# A minibinder against the helical face of ribosomal protein uL22

A tyrosine projected from one helix of the target, large ribosomal subunit protein uL22, beside a leucine and a glycine, with charged residues around the rim of the site. A 74-residue minibinder was modelled against this surface, meeting it with helices 2 and 3.

Target sequence: MGQLRIKDKSQRDGYKPNQSIAILRYAHISPLKARLVLREIQGKDVGDALYLLAVIPKKAARIAEKVLKSVIANAEQKGLDLDRLYIKKAVADDGPILKKWIPRAHGRATMVRKRLSHITIVLEEKPEGKEEE

Starting binder sequence: HMSFEEVARESEEALREAARLAPLDTDFKYDYIALSRLLRKMKATGSLEDFEKAAEFLAFVQREIAEFEREMAQ

This is the structural model for those sequences.
């Protein structure tokens, strides 16, 4: 038996000293719909991301906006500089499937499958110094 | 249509209002972050695209402030 290696959590994505993470598990939006919105904010600074999510008229944007606000609050608690924060990672993972029966005509019911999402947003602080204009 | 100068002036006023209201409703903190960034880009580039984004979001923030003040007057 080899010795178990305990990895330093501070070196994982989202937990590095210059990073902040928020995860929303079991979001009521399909991973496909979530990914379409999340790809629009990938790589943007937090100000641009907040603007984009506010103007996109989709449920997935409202959900992503909540996650973004949460991860910004987490970054603020860590003392990160909000003016240098950008979206390092914005992903949706497949969650469980909810099965729901919807009543139909003639006494029938249809089963509907709704896959939930786990949404992760990671912010990273750009190095102090040159800003790209 | 608002001019560049009007958007800049009204954005500075909206930023002051959002900062003042942020302790009462944290959503104004996020409005401040986004609007301040959009305003800086508009001033730096002078492009139509950045102007339209700033003007659009300014209108959004102004509506949020008016809605908040209406609720507080109840």

All structures, and all judgments of stronger, weaker or unchanged binding, were computed rather than measured. Each candidate was made from the template, meaning the best design up to that point, and its replacements were carried forward only if it became the new template.

## The helix pair around target L50, Y51 and E76

The first candidate was A34Q/E56D. In the starting binder, A34 on helix 2 rested against target L50, and E56 on helix 3 hydrogen-bonded to target Y51. The pair was predicted to be a large setback. No reliable bound arrangement emerged, so neither replacement could be singled out. Glutamine may have crowded the alanine's space, while aspartate, one carbon shorter than glutamate, may have fallen short of the tyrosine.

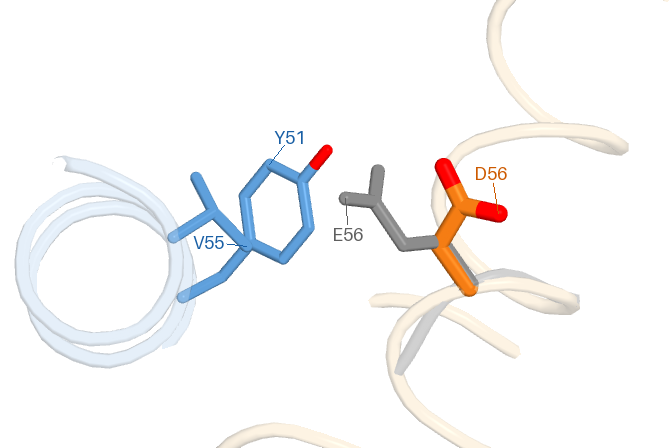
E56D is overlaid on the template's pose near target Y51 and V55, with the old side chain gray, the new one orange and target residues blue. In every panel, a dashed line is a polar contact in that particular model; the text goes by what most predictions agree on, which may be fewer bonds.

K29R/E56M changed binder K29, which lay against target E76 and formed a salt bridge with it, and binder E56, the partner of target Y51. For this variant, predicted affinity fell far below the template's. Its position on the target was uncertain. Arginine kept the positive charge in a different shape, whereas methionine gave up the carboxylate that had accepted the hydrogen bond, and either could have mattered.

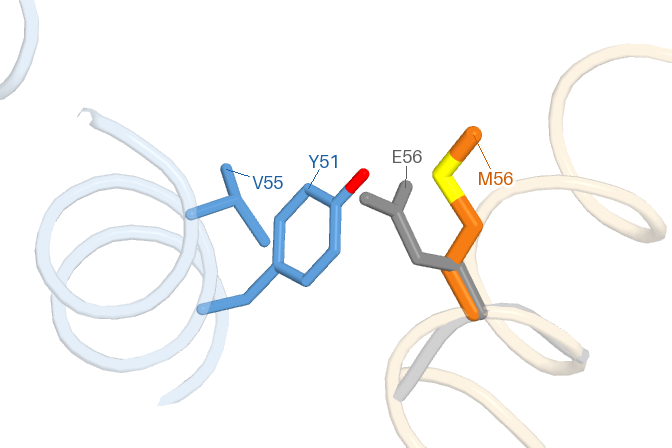
E56M is superimposed on the template's pose beside target Y51 and V55.

K29E/F57P reversed the binder's charge opposite target E76 and replaced a phenylalanine that leaned on target Y51. When assessed, this binder was predicted to underperform the template badly. It found no dependable docking position. Glutamate would be expected to repel E76, and proline, which lacks a backbone amide hydrogen, could have disrupted helix 3.

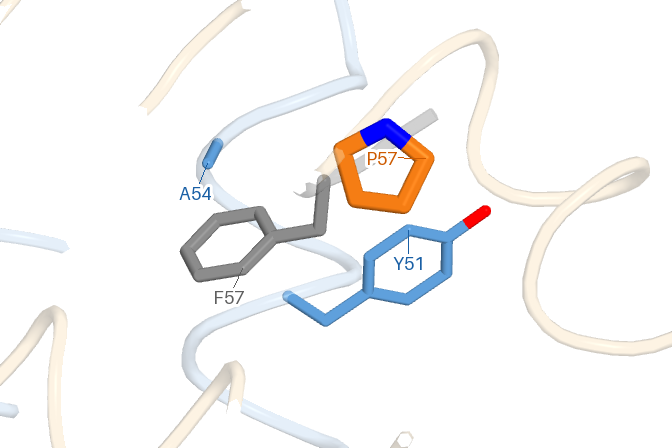
F57P is shown on the template's pose with target Y51 and A54.

K29E/L38Y combined the same charge reversal opposite target E76 with a larger side chain at binder L38, which touched target Y51. The computed outcome was a greatly destabilized complex, again without a trustworthy structure. Charge repulsion and an aromatic ring too bulky for the leucine's space were both plausible causes.

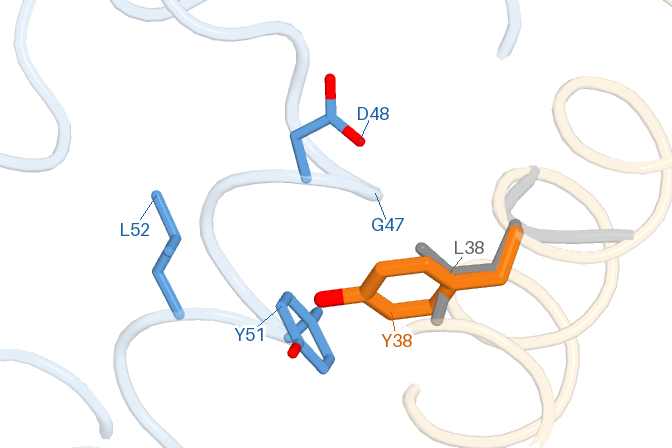
L38Y is placed in the template's pose among target G47, D48, Y51 and L52.

A34S/L38I altered two helix 2 residues, the alanine against target L50 and the leucine against target Y51. Grafting the pair onto the template sharply loosened its predicted grip. Binder S34 contacted target G47 and L50 and hydrogen-bonded to the G47 backbone, while I38 still reached Y51. However, salt bridges disappeared between binder R40 and target D83, and between binder K41 and target D45 and D48. Small changes in shape may have shifted the helix enough to separate these charged pairs, at a cost the new hydrogen bond could not repay.

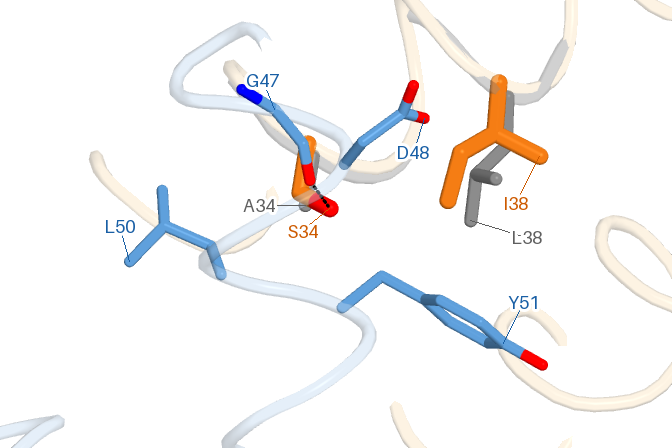
A34S/L38I appears with target G47, D48, L50 and Y51.

## Helix 3 along target Y51

E56H replaced only the binder glutamate that hydrogen-bonded to target Y51. Of the template and this variant, the better predicted binder was the variant, which became the new template. H56 kept the hydrogen bond and also lay against target Y51 and V55. The gain probably came from covering more nonpolar surface while still satisfying the tyrosine hydroxyl.

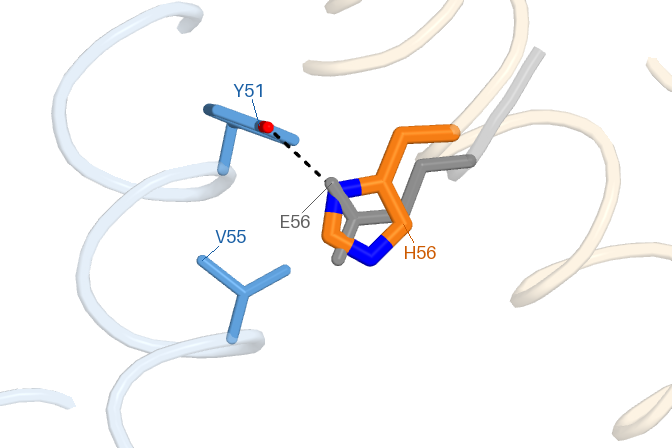
E56H is drawn next to target Y51 and V55.

F57M/E64R changed binder F57, which bore on target Y51, and binder E64, which had no consistent target partner. The pair was predicted to be an improvement, and both replacements joined H56 in the template. M57 still touched Y51, and R64 made no lasting contact. A flexible methionine might have fitted the ring better, but the contacts did not explain the gain or show which replacement supplied it.

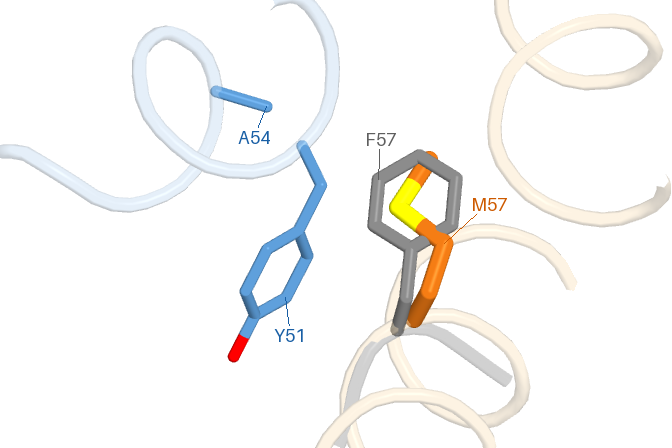
F57M is seen with target Y51 and A54.

## Helix 2 and the charged rim

A34R put a long, charged side chain where the binder's alanine met target L50. Predicted affinity dropped steeply relative to the template, and the binder could not be placed with confidence. Because this replacement came alone, it suggested that position 34 had little room for bulk or buried charge, consistent with the earlier glutamine candidate.

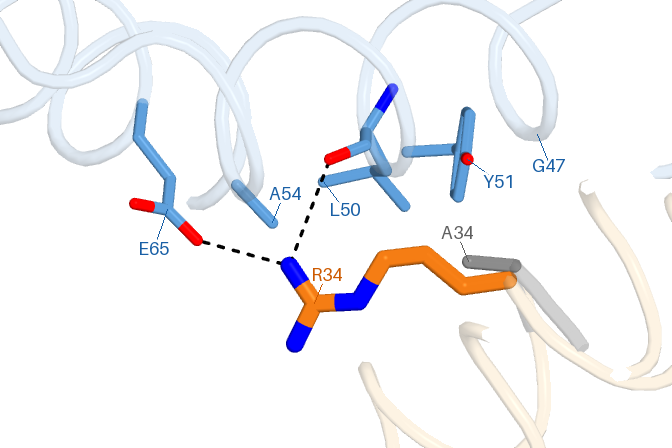
A34R is shown amid target G47, L50, Y51, A54 and E65.

Y30R replaced the binder tyrosine that lay across target L50, K69 and I72 and hydrogen-bonded to the K69 backbone. On assessment, the binder was expected to perform far worse than the template. No convincing complex was obtained. Arginine probably could not reproduce the ring's broad nonpolar contact, and it would have brought positive charge near target K69.

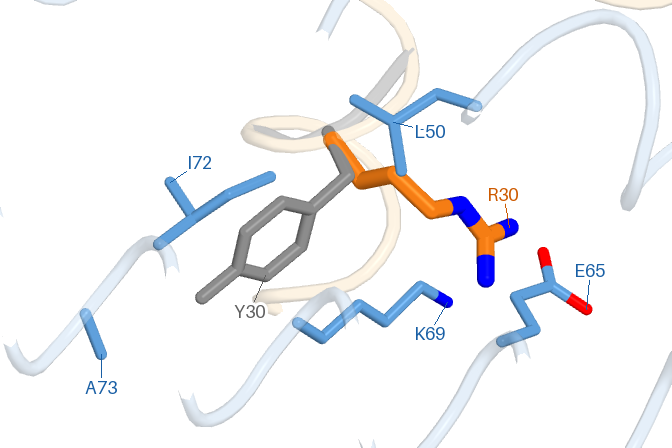
Y30R is overlaid on the template's pose with target L50, E65, K69, I72 and A73.

D27I exchanged the binder aspartate that formed a salt bridge with target K69 for a branched hydrophobic residue. The modelled outcome was a less stable complex. I27 only grazed K69, and a contact that the template made between binder F60 and target A54 was lost. Removal of the charge pair was the simplest explanation.

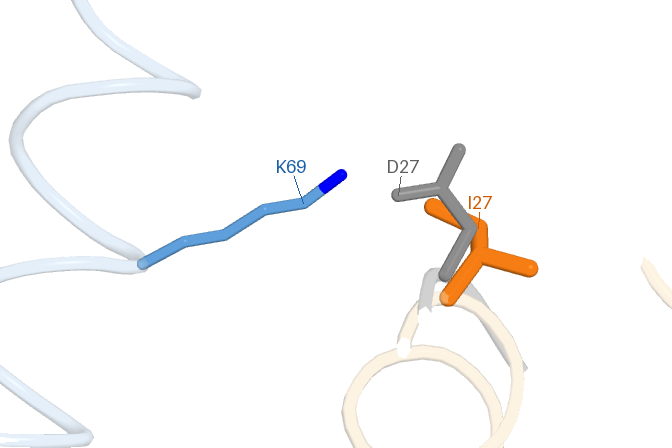
D27I is pictured opposite target K69.

Y30E/R37L changed the binder tyrosine spanning target L50, K69 and I72, along with binder R37, which lay over target D45 and G47 and formed a salt bridge with D45. Adding both to the template greatly weakened its predicted hold. E30 touched only target K69, L37 contacted target V46, G47 and D83, and binder K53 gained a salt bridge to target D48. Given the Y30R result, loss of the ring was a likely contributor, although the leucine's share was unknown.

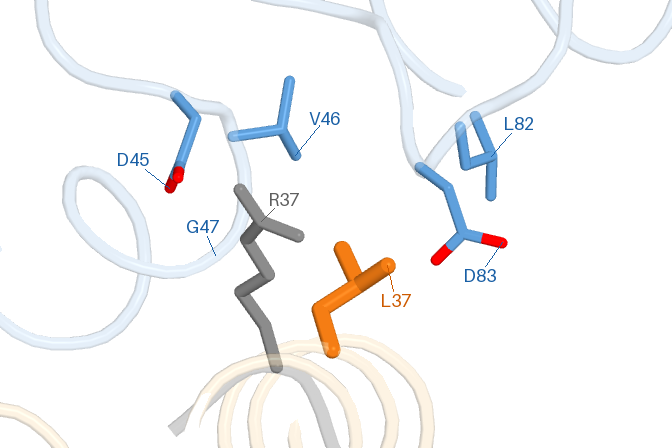
R37L is displayed with target D45, V46, G47, L82 and D83.

R40M/K53I removed two positive charges from the binder: R40, paired with target D83, and K53 on helix 3, which rested on target Y51. Between template and variant, neither was the clearly better predicted binder, so the template stayed. M40 had no persistent target contact, while I53 still touched Y51. The D83 salt bridge may have been dispensable, unless the isoleucine compensated for its loss.

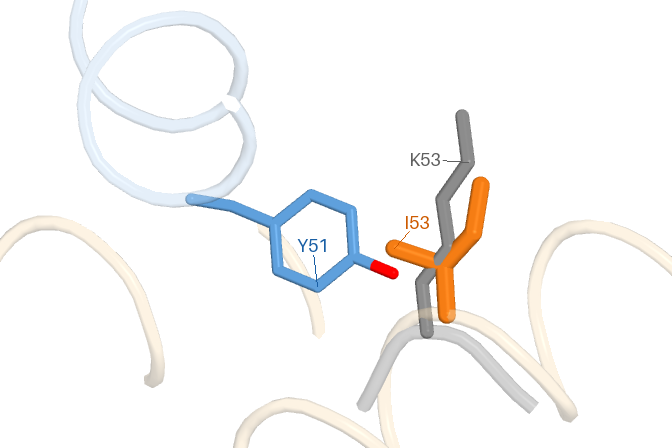
K53I is drawn beside target Y51.

D27Y placed an aromatic ring at the binder position that paired with target K69. It was predicted to be a major setback. Y27 lay against the lysine but offered no negative charge, and binder F60 again lost touch with target A54. Together with D27I, this suggested that nonpolar contact was a poor substitute for a small acidic residue here.

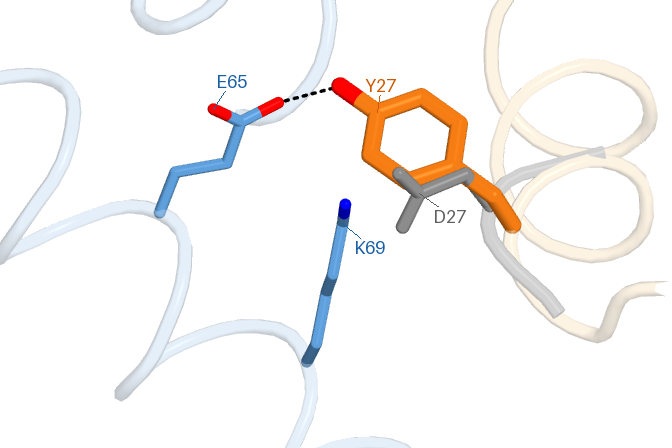
D27Y appears near target E65 and K69.

## The target helix from G47 to V55

R37M/H56E replaced the binder arginine that covered target G47 and bridged to D45, and returned glutamate to position 56, where histidine had contacted target Y51 and V55. For this variant, predicted affinity rose, and it became the template. M37 lay over D45 and G47 without a salt bridge, and binder I33 gained contact with target L82. E56 kept the Y51 hydrogen bond and now pressed against Y51 and V55 too, so that contact did not require histidine. Methionine may have let helix 2 settle more closely, but it was not tested alone.

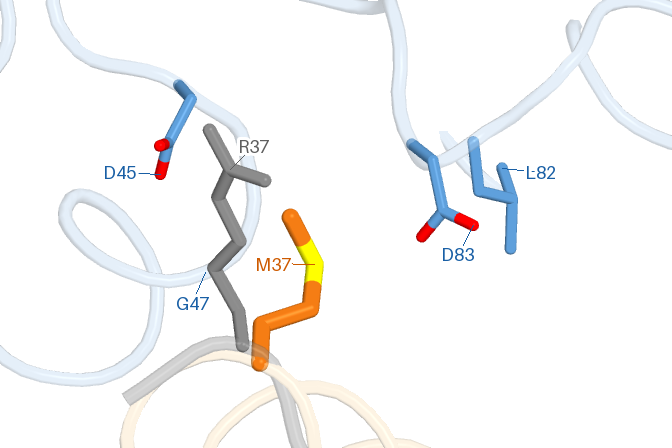
R37M is shown with target D45, G47, L82 and D83.

D25N/F60V changed a binder loop aspartate with no regular target contact and the helix 3 phenylalanine that touched target A54. When assessed, the binder was predicted to perform much like the template, which was retained. N25 remained unengaged, V60 only brushed target A54 and V55, and binder R64 gained a salt bridge with target E65. Either the ring contributed little or the new charge pair offset its removal.

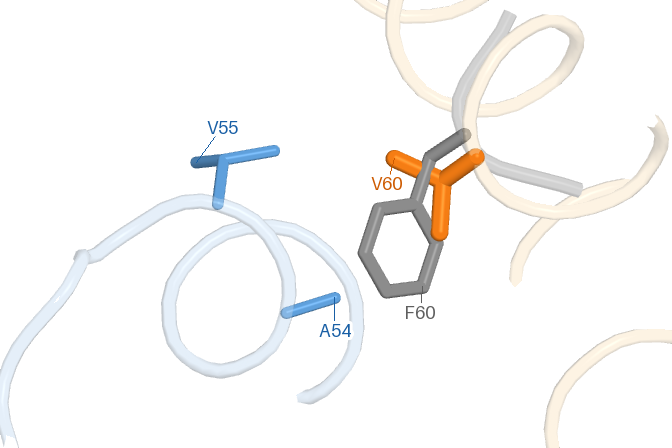
F60V is seen alongside target A54 and V55.

A34V/F60R enlarged the binder alanine facing target L50 and put a charge in place of the phenylalanine on target A54. The predicted outcome was a severely destabilized complex. V34 touched target L50 and Y51, while R60 hydrogen-bonded to the A54 backbone and leaned on V55. Meanwhile, binder Y30 and I33 both lost target L50, and binder E56 lost target V55. The branched valine may have propped helix 2 away from the surface, although the arginine could also have contributed.

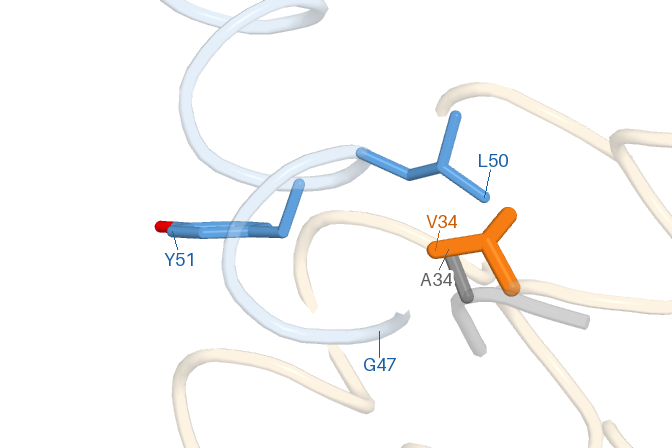
A34V is pictured with target G47, L50 and Y51.

E56Q/R64E neutralized the binder glutamate contacting target Y51 and V55 and reversed the charge of binder R64, which in this template sat near the likewise positive target K69. Grafting them on left the predicted grip about unchanged, and they were not kept. Q56 still touched and hydrogen-bonded to Y51 but no longer reached V55, and E64 had no stable partner. Hydrogen bonding may have mattered more than charge at position 56, though relief of repulsion at position 64 could have masked a loss.

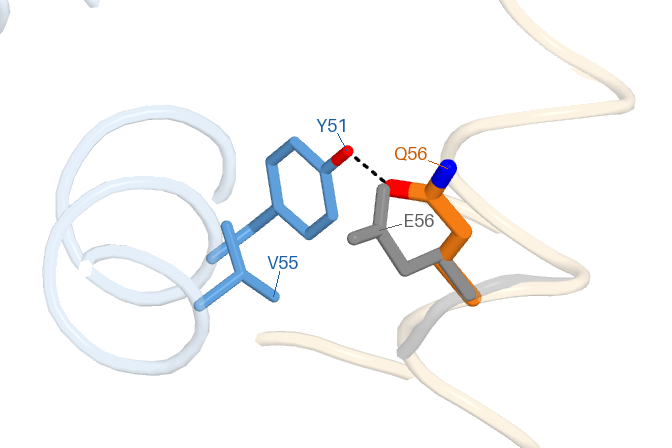
E56Q is displayed next to target Y51 and V55.

## The whole interface

The best design carried R37M/F57M/E64R, with position 56 back at its original glutamate. It was predicted to bind far better than the starting binder, and its interface was modelled with confidence.

Final binder sequence: HMSFEEVARESEEALREAARLAPLDTDFKYDYIALSMLLRKMKATGSLEDFEKAAEMLAFVQRRIAEFEREMAQ

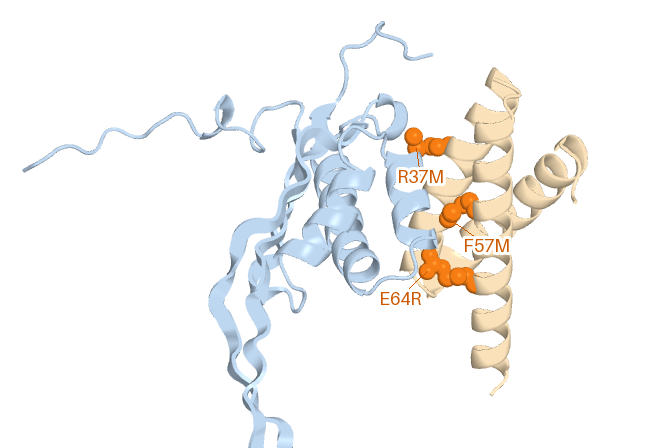
The final complex is shown with the target pale blue, the binder pale orange and the side chains changed by R37M/F57M/E64R as orange spheres.

The predictions favored a binder that fitted closely around target L50 and Y51. On helix 2, this meant a tyrosine at position 30 spanning target L50, K69 and I72, a small alanine at 34, and hydrophobic I33 and L38 on either side. Methionine at 37 suited the surface over target D45 and G47, as did methionine at 57 against Y51, though each arrived with a second replacement. Position 56 was best served by a side chain long enough to hydrogen-bond to target Y51 and lie against it, such as glutamate, histidine or glutamine.

At the rim, the predictions most clearly favored binder D27 opposite target K69. The best design also paired binder K29 with target E76, and binder K41 with target D45 and D48, while binder positions 40, 53 and 64 appeared more tolerant. The clearest things to avoid were bulk at 34, loss of the ring at 30 and hydrophobic residues at 27. Charge reversal at 29 and proline within helix 3 also looked unfavorable, though they were seen only in paired replacements.